# Design review: a minibinder against a bacterial HicB-like antitoxin

## The starting design and how it sat

The starting design was a 65-residue minibinder set against a bacterial protein containing a HicB-like antitoxin domain. All structures and outcomes described here were predicted by computation, and none was checked in the laboratory.

Target sequence: MRYPALIDGKRGAYGVAFPDLDGVVAMGATIDEALLNAEEALRDYVLEMEADGLAIAEPTPPEAVIVPKGSSLVLVPLIRLTGRTVRANLTLDEGVAAFIDEEAKRRNMTRVSFIEWMARRVAADGV

Starting binder: GIVKIPFASKVVAEALAKLFEKKGGKVELYEDPDPEEPGDNTYVVKAKESEEIKRFIQKIVSKGQ

Here is the predicted structure of the unmutated complex.
């Protein structure tokens, strides 16, 4: 399930808002950071609404979304996380592991957060 | 009191202004352009301070790190 979102801004200050979901917003210094934070905001919103027994608006079809000048339409996946963690031991190629750590650092993320981000990115891209 | 919350993003400012109006507050949204840097507008949400607004702002600040 994916929700349409509007993104605007410039390098250093991007913002994301969900037209279907009141008050669900995110920000980031890069587009990738803003979208990661938007996925988290969407998940948190859904968890809060479900905990309160409240209905959640259905996503508007992308072709029906009004996209204001200066903004762009993006589709943000709702990944329903269990909130429970499992311990995973990984053995990776040395070069791959270094890339993962360097990319995580560049994005101000932990190794675990970046791995989870990559999984969410695959889900969003429909592969 | 009155709070003024600046945003670099128009879509974020508009979404929050709409939310705060829905929560029963009187809200103003205005642009604060930078005359020396065209296109570097700040979008300001002006609203009455409340515990709900304070908690929401704190939540956004925490996730912006």
């Amino acid at each position: 399930m994916r929700y349409p979102a509007l993104i605007d801004g410039k390098r250093g200050a991007y913002g994301v808002a969900f037209p279907d979901l009141d008050g669900v917003v995110a920000m980031g210094a890069t587009i990738d950071e803003a979208l990661l934070n938007a996925e988290e905001a969407l998940r948190d919103y859904v968890l809060e609404m479900e905990a309160d027994g409240l209905a959640i608006a259905e996503p508007t079809p992308p072709e029906a979304v009004i996209v204001p000048k200066g903004s762009s339409l993006v589709l943000v996946p709702l990944i329903r996380l269990t909130g429970r963690t499992v311990r995973a031991n990984l053995t990776l190629d040395e070069g791959v592991a270094a890339f993962i750590d360097e990319e995580a650092k560049r994005r101000n993320m932990t190794r675990v957060s970046f791995i989870e981000w990559m999984a969410r990115r695959v889900a969003a891209d429909g592969v | 009191g009155i709070v003024k919350i600046p945003f670099a993003s128009k879509v974020v400012a508009e979404a929050l202004a709409k939310l705060f109006e829905k929560k029963g507050g009187k809200v103003e949204l205005y642009e604060d352009p930078d005359p020396e840097e065209p296109g570097d507008n700040t979008y300001v949400v002006k609203a009455k301070e409340s515990e709900e607004i304070k908690r929401f702002i704190q939540k956004i600040v925490s996730k912006g790190q």

The binder's first helix lay along the target's strands. At its start, binder S9 and the backbone of K10 and V11 hydrogen-bonded to target D8. V11 nestled among target L6, D8, V16 and A17, V12 met target G15 and V25, and L16 also rested on V25. Farther along, L19 covered target D22 and G23, while K22 formed a salt bridge with D22.

From the second helix, I60 reached target V25, and K63 made a backbone hydrogen bond with target N37 and a salt bridge with D44. Binder loop residue D40 paired with target K10.

## The surface around target D22, G23 and V25

Round 1 made the binder replacements I5Q/F56K, which were predicted to improve binding. In the second helix, F56 had only grazed target G23 and V25, whereas lysine donated a hydrogen bond to the G23 backbone. Strand position 5 had no lasting contact in either form. Binder F7 also gained target M27, and K63 lost its bridge to target D44. The new hydrogen bond plausibly helped, though neither replacement was tried alone. This variant became the working design.

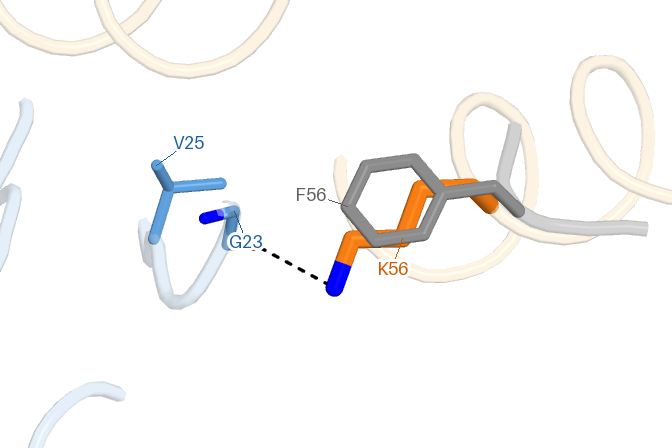
F56K beside target G23 and V25, with the old side chain in gray, the new one in orange and target residues in blue. The close-ups each come from a single predicted structure, whose polar contacts are dashed; only those that persist from model to model count as bonds in the text.

In round 2, L16Q/K22L came out far behind the working design in the prediction. Glutamine only brushed target V25, where leucine had supplied a hydrophobic contact, and L22 touched target D22 without pairing with its charge. Binder F7 and I60 both lost target M27. New salt bridges from binder K18 and K59 apparently could not offset the poorer packing.

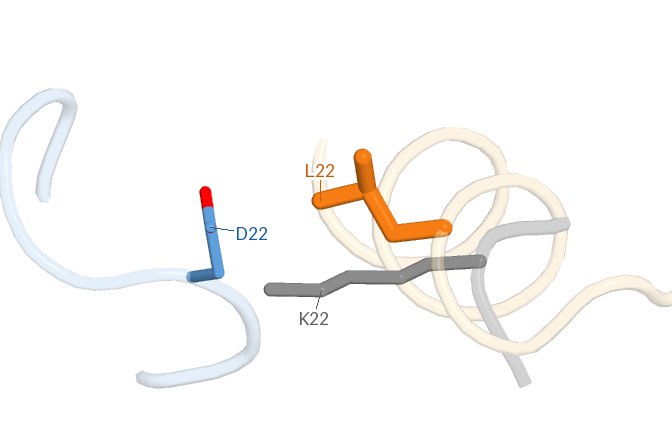
K22L next to target D22.

Round 3, L16F/K63L, was inferior by the score. F16 made no stable contact with target V25, suggesting that shape mattered here as well as hydrophobicity. L63 kept the backbone hydrogen bond with target N37 but gave up the salt bridge that lysine now made with target E40. The links from binder F7 and K56 to the target also disappeared.

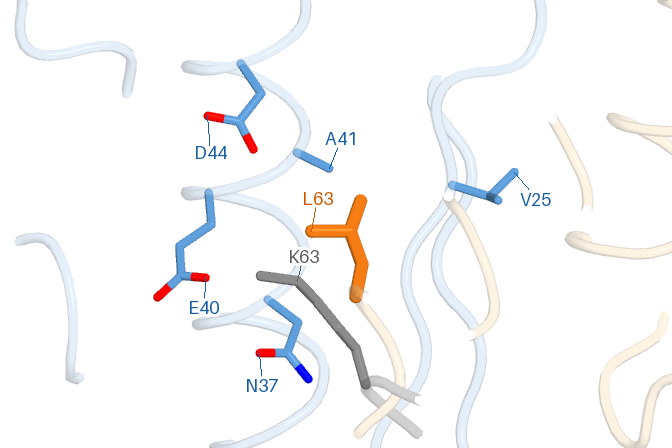
K63L with target V25, N37, E40, A41 and D44.

With L16S/K59F in round 4, the binder was less likely to bind, by the model. Serine, probably too short, left target V25, and phenylalanine removed a salt bridge to target D44 without making a contact of its own. Binder K63 took over that bridge, but F7 and I60 lost target M27, and K56 lost its hydrogen bond.

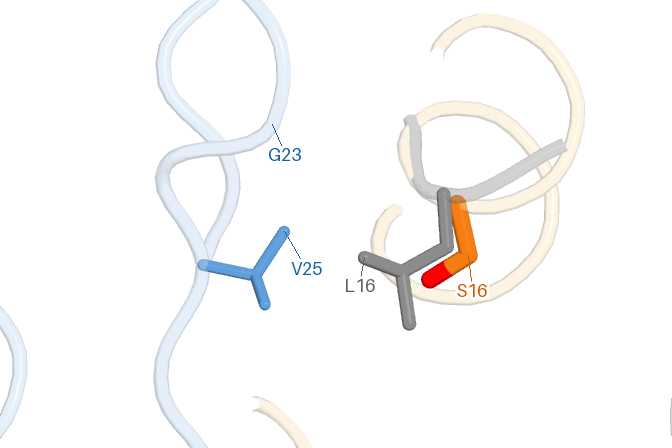
L16S near target G23 and V25.

Round 5 introduced L19H/N41I and came out ahead in the prediction. Histidine preserved leucine's contact with target D22 and G23 and added a hydrogen bond to D22, although binder K22 lost its bridge there. A polar ring may suit this acidic loop better than leucine. Strand position 41 stayed off the interface but could have contributed through the fold. Both replacements were carried forward.

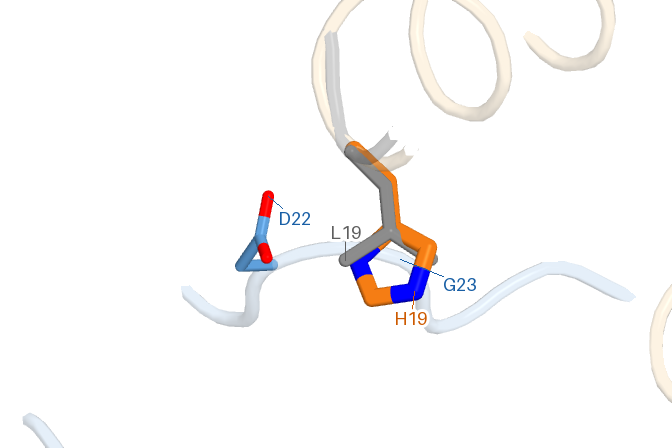
L19H against target D22 and G23.

## The start of the first helix and the target's strands

S9Y/V11H, in round 6, was predicted to impair binding severely. The model could not place this variant reliably, so its contacts were unknown. The replacements removed the serine that bonded to target D8 and the valine seated beside it, and the larger rings may not have fitted.

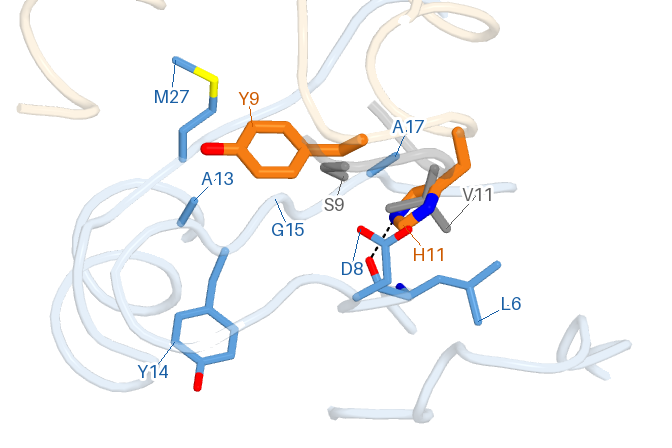
S9Y and V11H with target residues including L6, D8, G15 and A17.

Round 7 tried V12F/H19R, which was far inferior by the score. Phenylalanine extended beyond target G15 and V25 to A26 and M27, but binder F7 lost target M27, V11 lost target V16, and L16 lost target V25. Arginine exchanged the hydrogen bond to target D22 for one to the G23 backbone. The phenyl ring may have crowded its neighbors, though its effect could not be separated from arginine's.

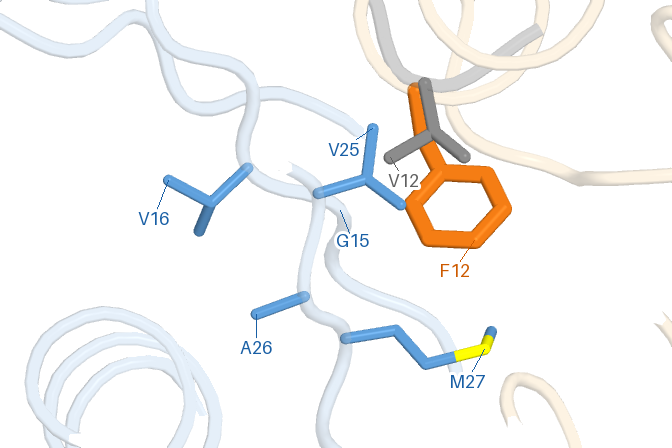
V12F among target G15, V16, V25, A26 and M27.

In round 8, S9G/V12L came out about level, and the working design stood. Glycine gave up the hydrogen bond to target D8. Leucine added target M27, while binder V11 shifted from target V16 to I7 and L16 lost target V25. The serine's bond therefore seemed dispensable, at least alongside L12.

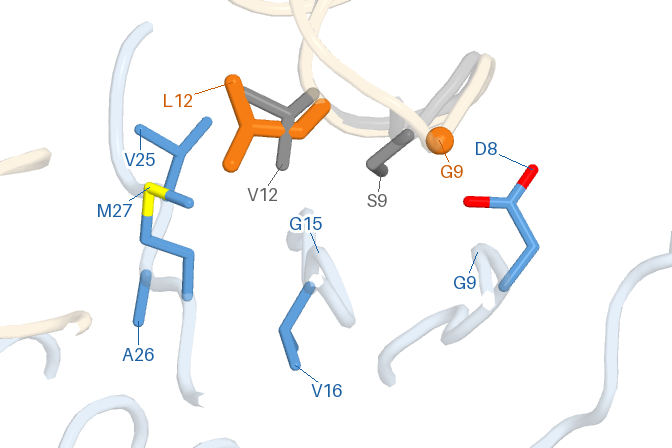
S9G and V12L with target residues including D8, G15, V25 and M27.

Round 9's V11W/V12D made the design much less likely to bind, by the model. Tryptophan kept the backbone bond to target D8 but left V16 and A17 for target P68 and S71. Aspartate hydrogen-bonded to the target V16 backbone, yet put a charge against hydrophobic V25. The cost of stripping water from that charge and unseating position 11 probably outweighed the new contacts.

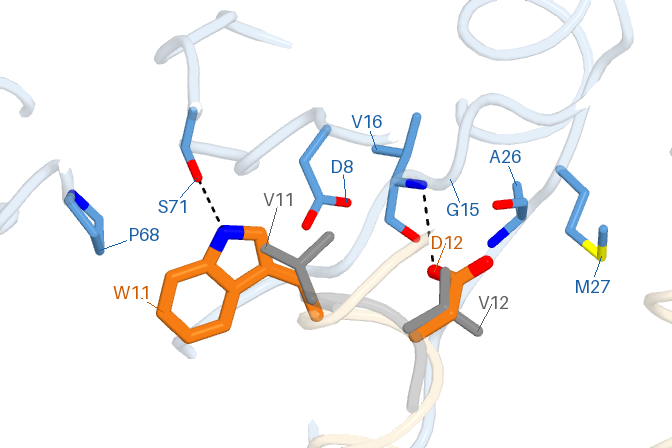
V11W and V12D with target residues including D8, V16, P68 and S71.

S9A/V12M fell far behind in the prediction in round 10. No dependable binding arrangement emerged to compare with the old contacts at target D8, G15 and V25. Since glycine had been tolerated at position 9, losing the hydroxyl seemed an insufficient explanation. Methionine's length was one possible cause.

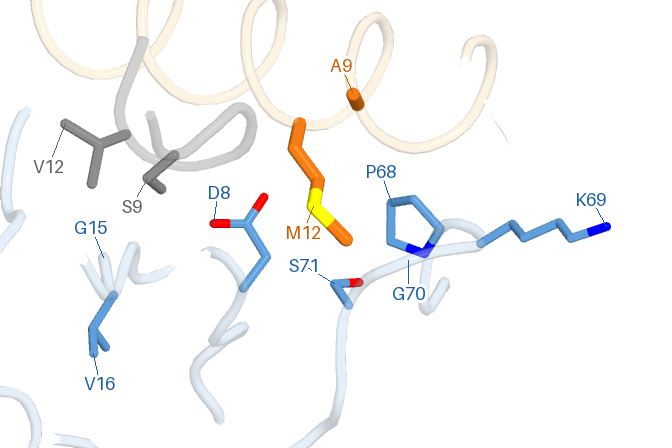
S9A and V12M laid onto the earlier design's pose, near target residues including D8, G15, V16 and S71.

## The rim of the interface and the binder's loops

Round 11, E37D/G64A, left predicted binding essentially unchanged and was not kept. Near the end of the second helix, alanine's methyl group settled against target M27, which glycine had only skimmed. The shorter D37 lost a glancing contact with target K10, and binder D34 lost its salt bridge to that lysine. The gains and losses may have cancelled.

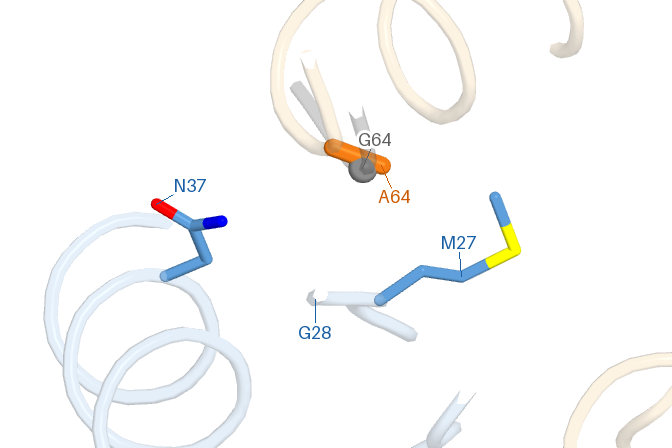
G64A beside target M27, G28 and N37.

In round 12, H19Y/K56Y was comparable by the score, so the working design remained. Y19 still covered target D22 and G23 but lacked histidine's hydrogen bond, while binder K22 regained its bridge to D22. Y56 bonded to the target G23 backbone just as lysine had, suggesting that a donor mattered more there than a positive charge.

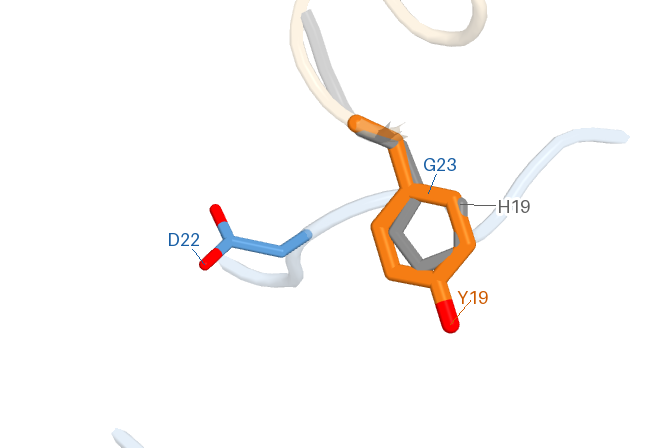
H19Y against target D22 and G23.

Round 13 brought S9R/K22R, predicted to impair binding greatly. R9 spread across target D8, G9, A13, Y14 and G15, bonding to the A13 backbone in place of D8. R22 leaned more closely on target D22 without forming a salt bridge. Meanwhile binder V11 lost target L6 and A17, so bulk at position 9 may have levered it from its seat.

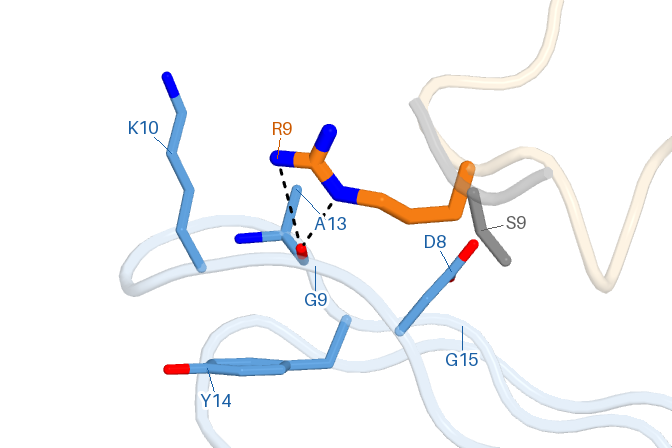
S9R with target D8, G9, K10, A13, Y14 and G15.

G25H/T42V, in round 14, was superior by the score and entered the working design. Neither binder loop position 25 nor strand position 42 held a steady target contact before or after, and K59 lost its bridge to target D44. The contacts did not explain the gain. Valine generally favors strands, so an effect on the binder's fold was conceivable.

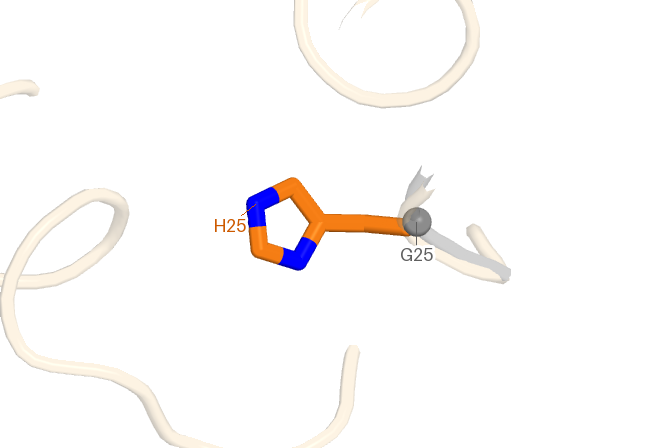
G25H, with no target residue near enough to be drawn.

## The patch around target M27

Round 15 tested H19S/I60L, which roughly tied with the working design in the prediction and was set aside. Serine kept the hydrogen bond to target D22 but lost the ring's packing. L60 held target V25 and M27 and added A26, perhaps compensating.

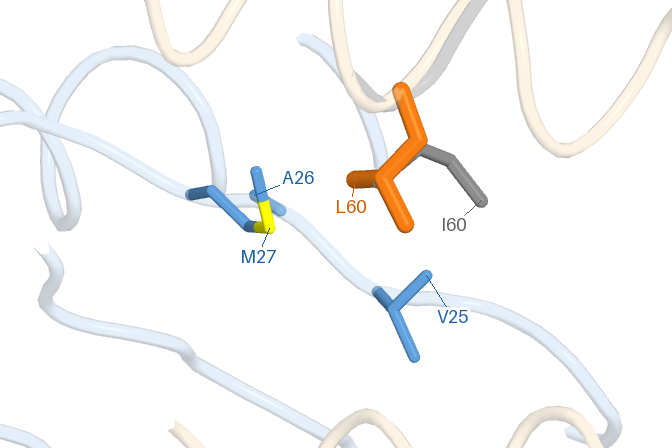
I60L over target V25, A26 and M27.

With I60L/G64E in round 16, the design was about as likely to bind as before, by the model, and nothing was carried forward. Leucine again added target A26, while glutamate merely grazed target E33, an unpromising partner of like charge. Position 60 appeared to accept either isomer.

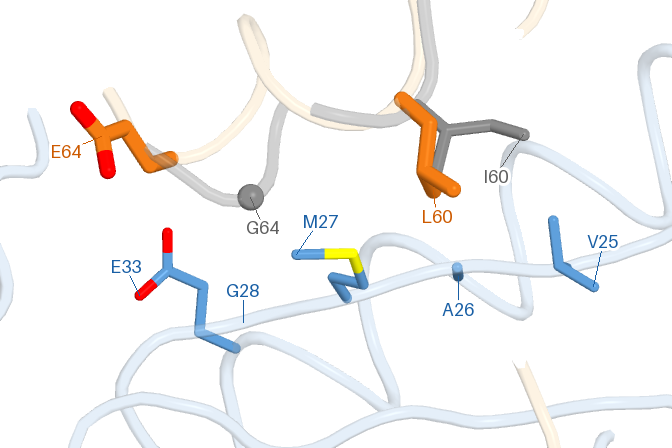
I60L and G64E with target V25, A26, M27, G28 and E33.

Round 17 combined V12L/G64A, which was on a par by the score and was not adopted. Both new side chains reached target M27. As in round 8, binder V11 moved from target V16 to I7 and L16 lost target V25, suggesting that leucine redistributed the packing without improving it.

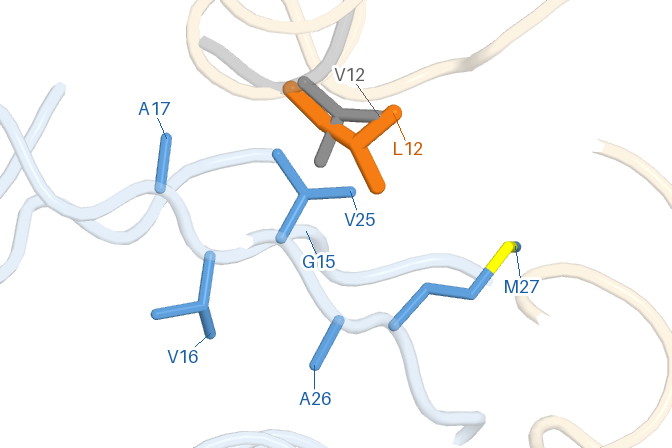
V12L among target G15, V16, A17, V25, A26 and M27.

## The whole interface

The best design was that of round 14, carrying I5Q/L19H/G25H/N41I/T42V/F56K. It came out far ahead of the start in the prediction, with a confidently modelled interface.

Final binder: GIVKQPFASKVVAEALAKHFEKKGHKVELYEDPDPEEPGDIVYVVKAKESEEIKRKIQKIVSKGQ

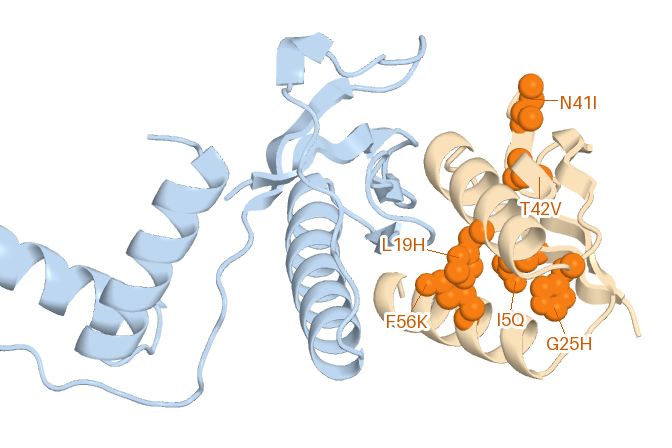
The final complex, with the target in pale blue, the binder in pale orange and side chains that differ from the start as orange spheres.

Because replacements came in pairs, preferences at single positions remained inferences. The predictions favored a helix whose opening backbone bonded to target D8, with serine or glycine at binder position 9. Aliphatic side chains carried the center: valine at 11, valine or leucine at 12, leucine at 16, and isoleucine or leucine at 60. Together with F7, these covered target L6, G15 to A17, V25 and M27.

At the edges, the predictions favored a polar side chain such as histidine at 19, facing target D22, and a hydrogen-bond donor at 56 for the target G23 backbone. The best design also paired binder D34 and D40 with target K10, and K63 with target E40. The predictions disfavored variants with bulky residues at 9 or 11, with phenylalanine, methionine or aspartate at 12, or with glutamine, phenylalanine or serine at 16, even when new contacts appeared.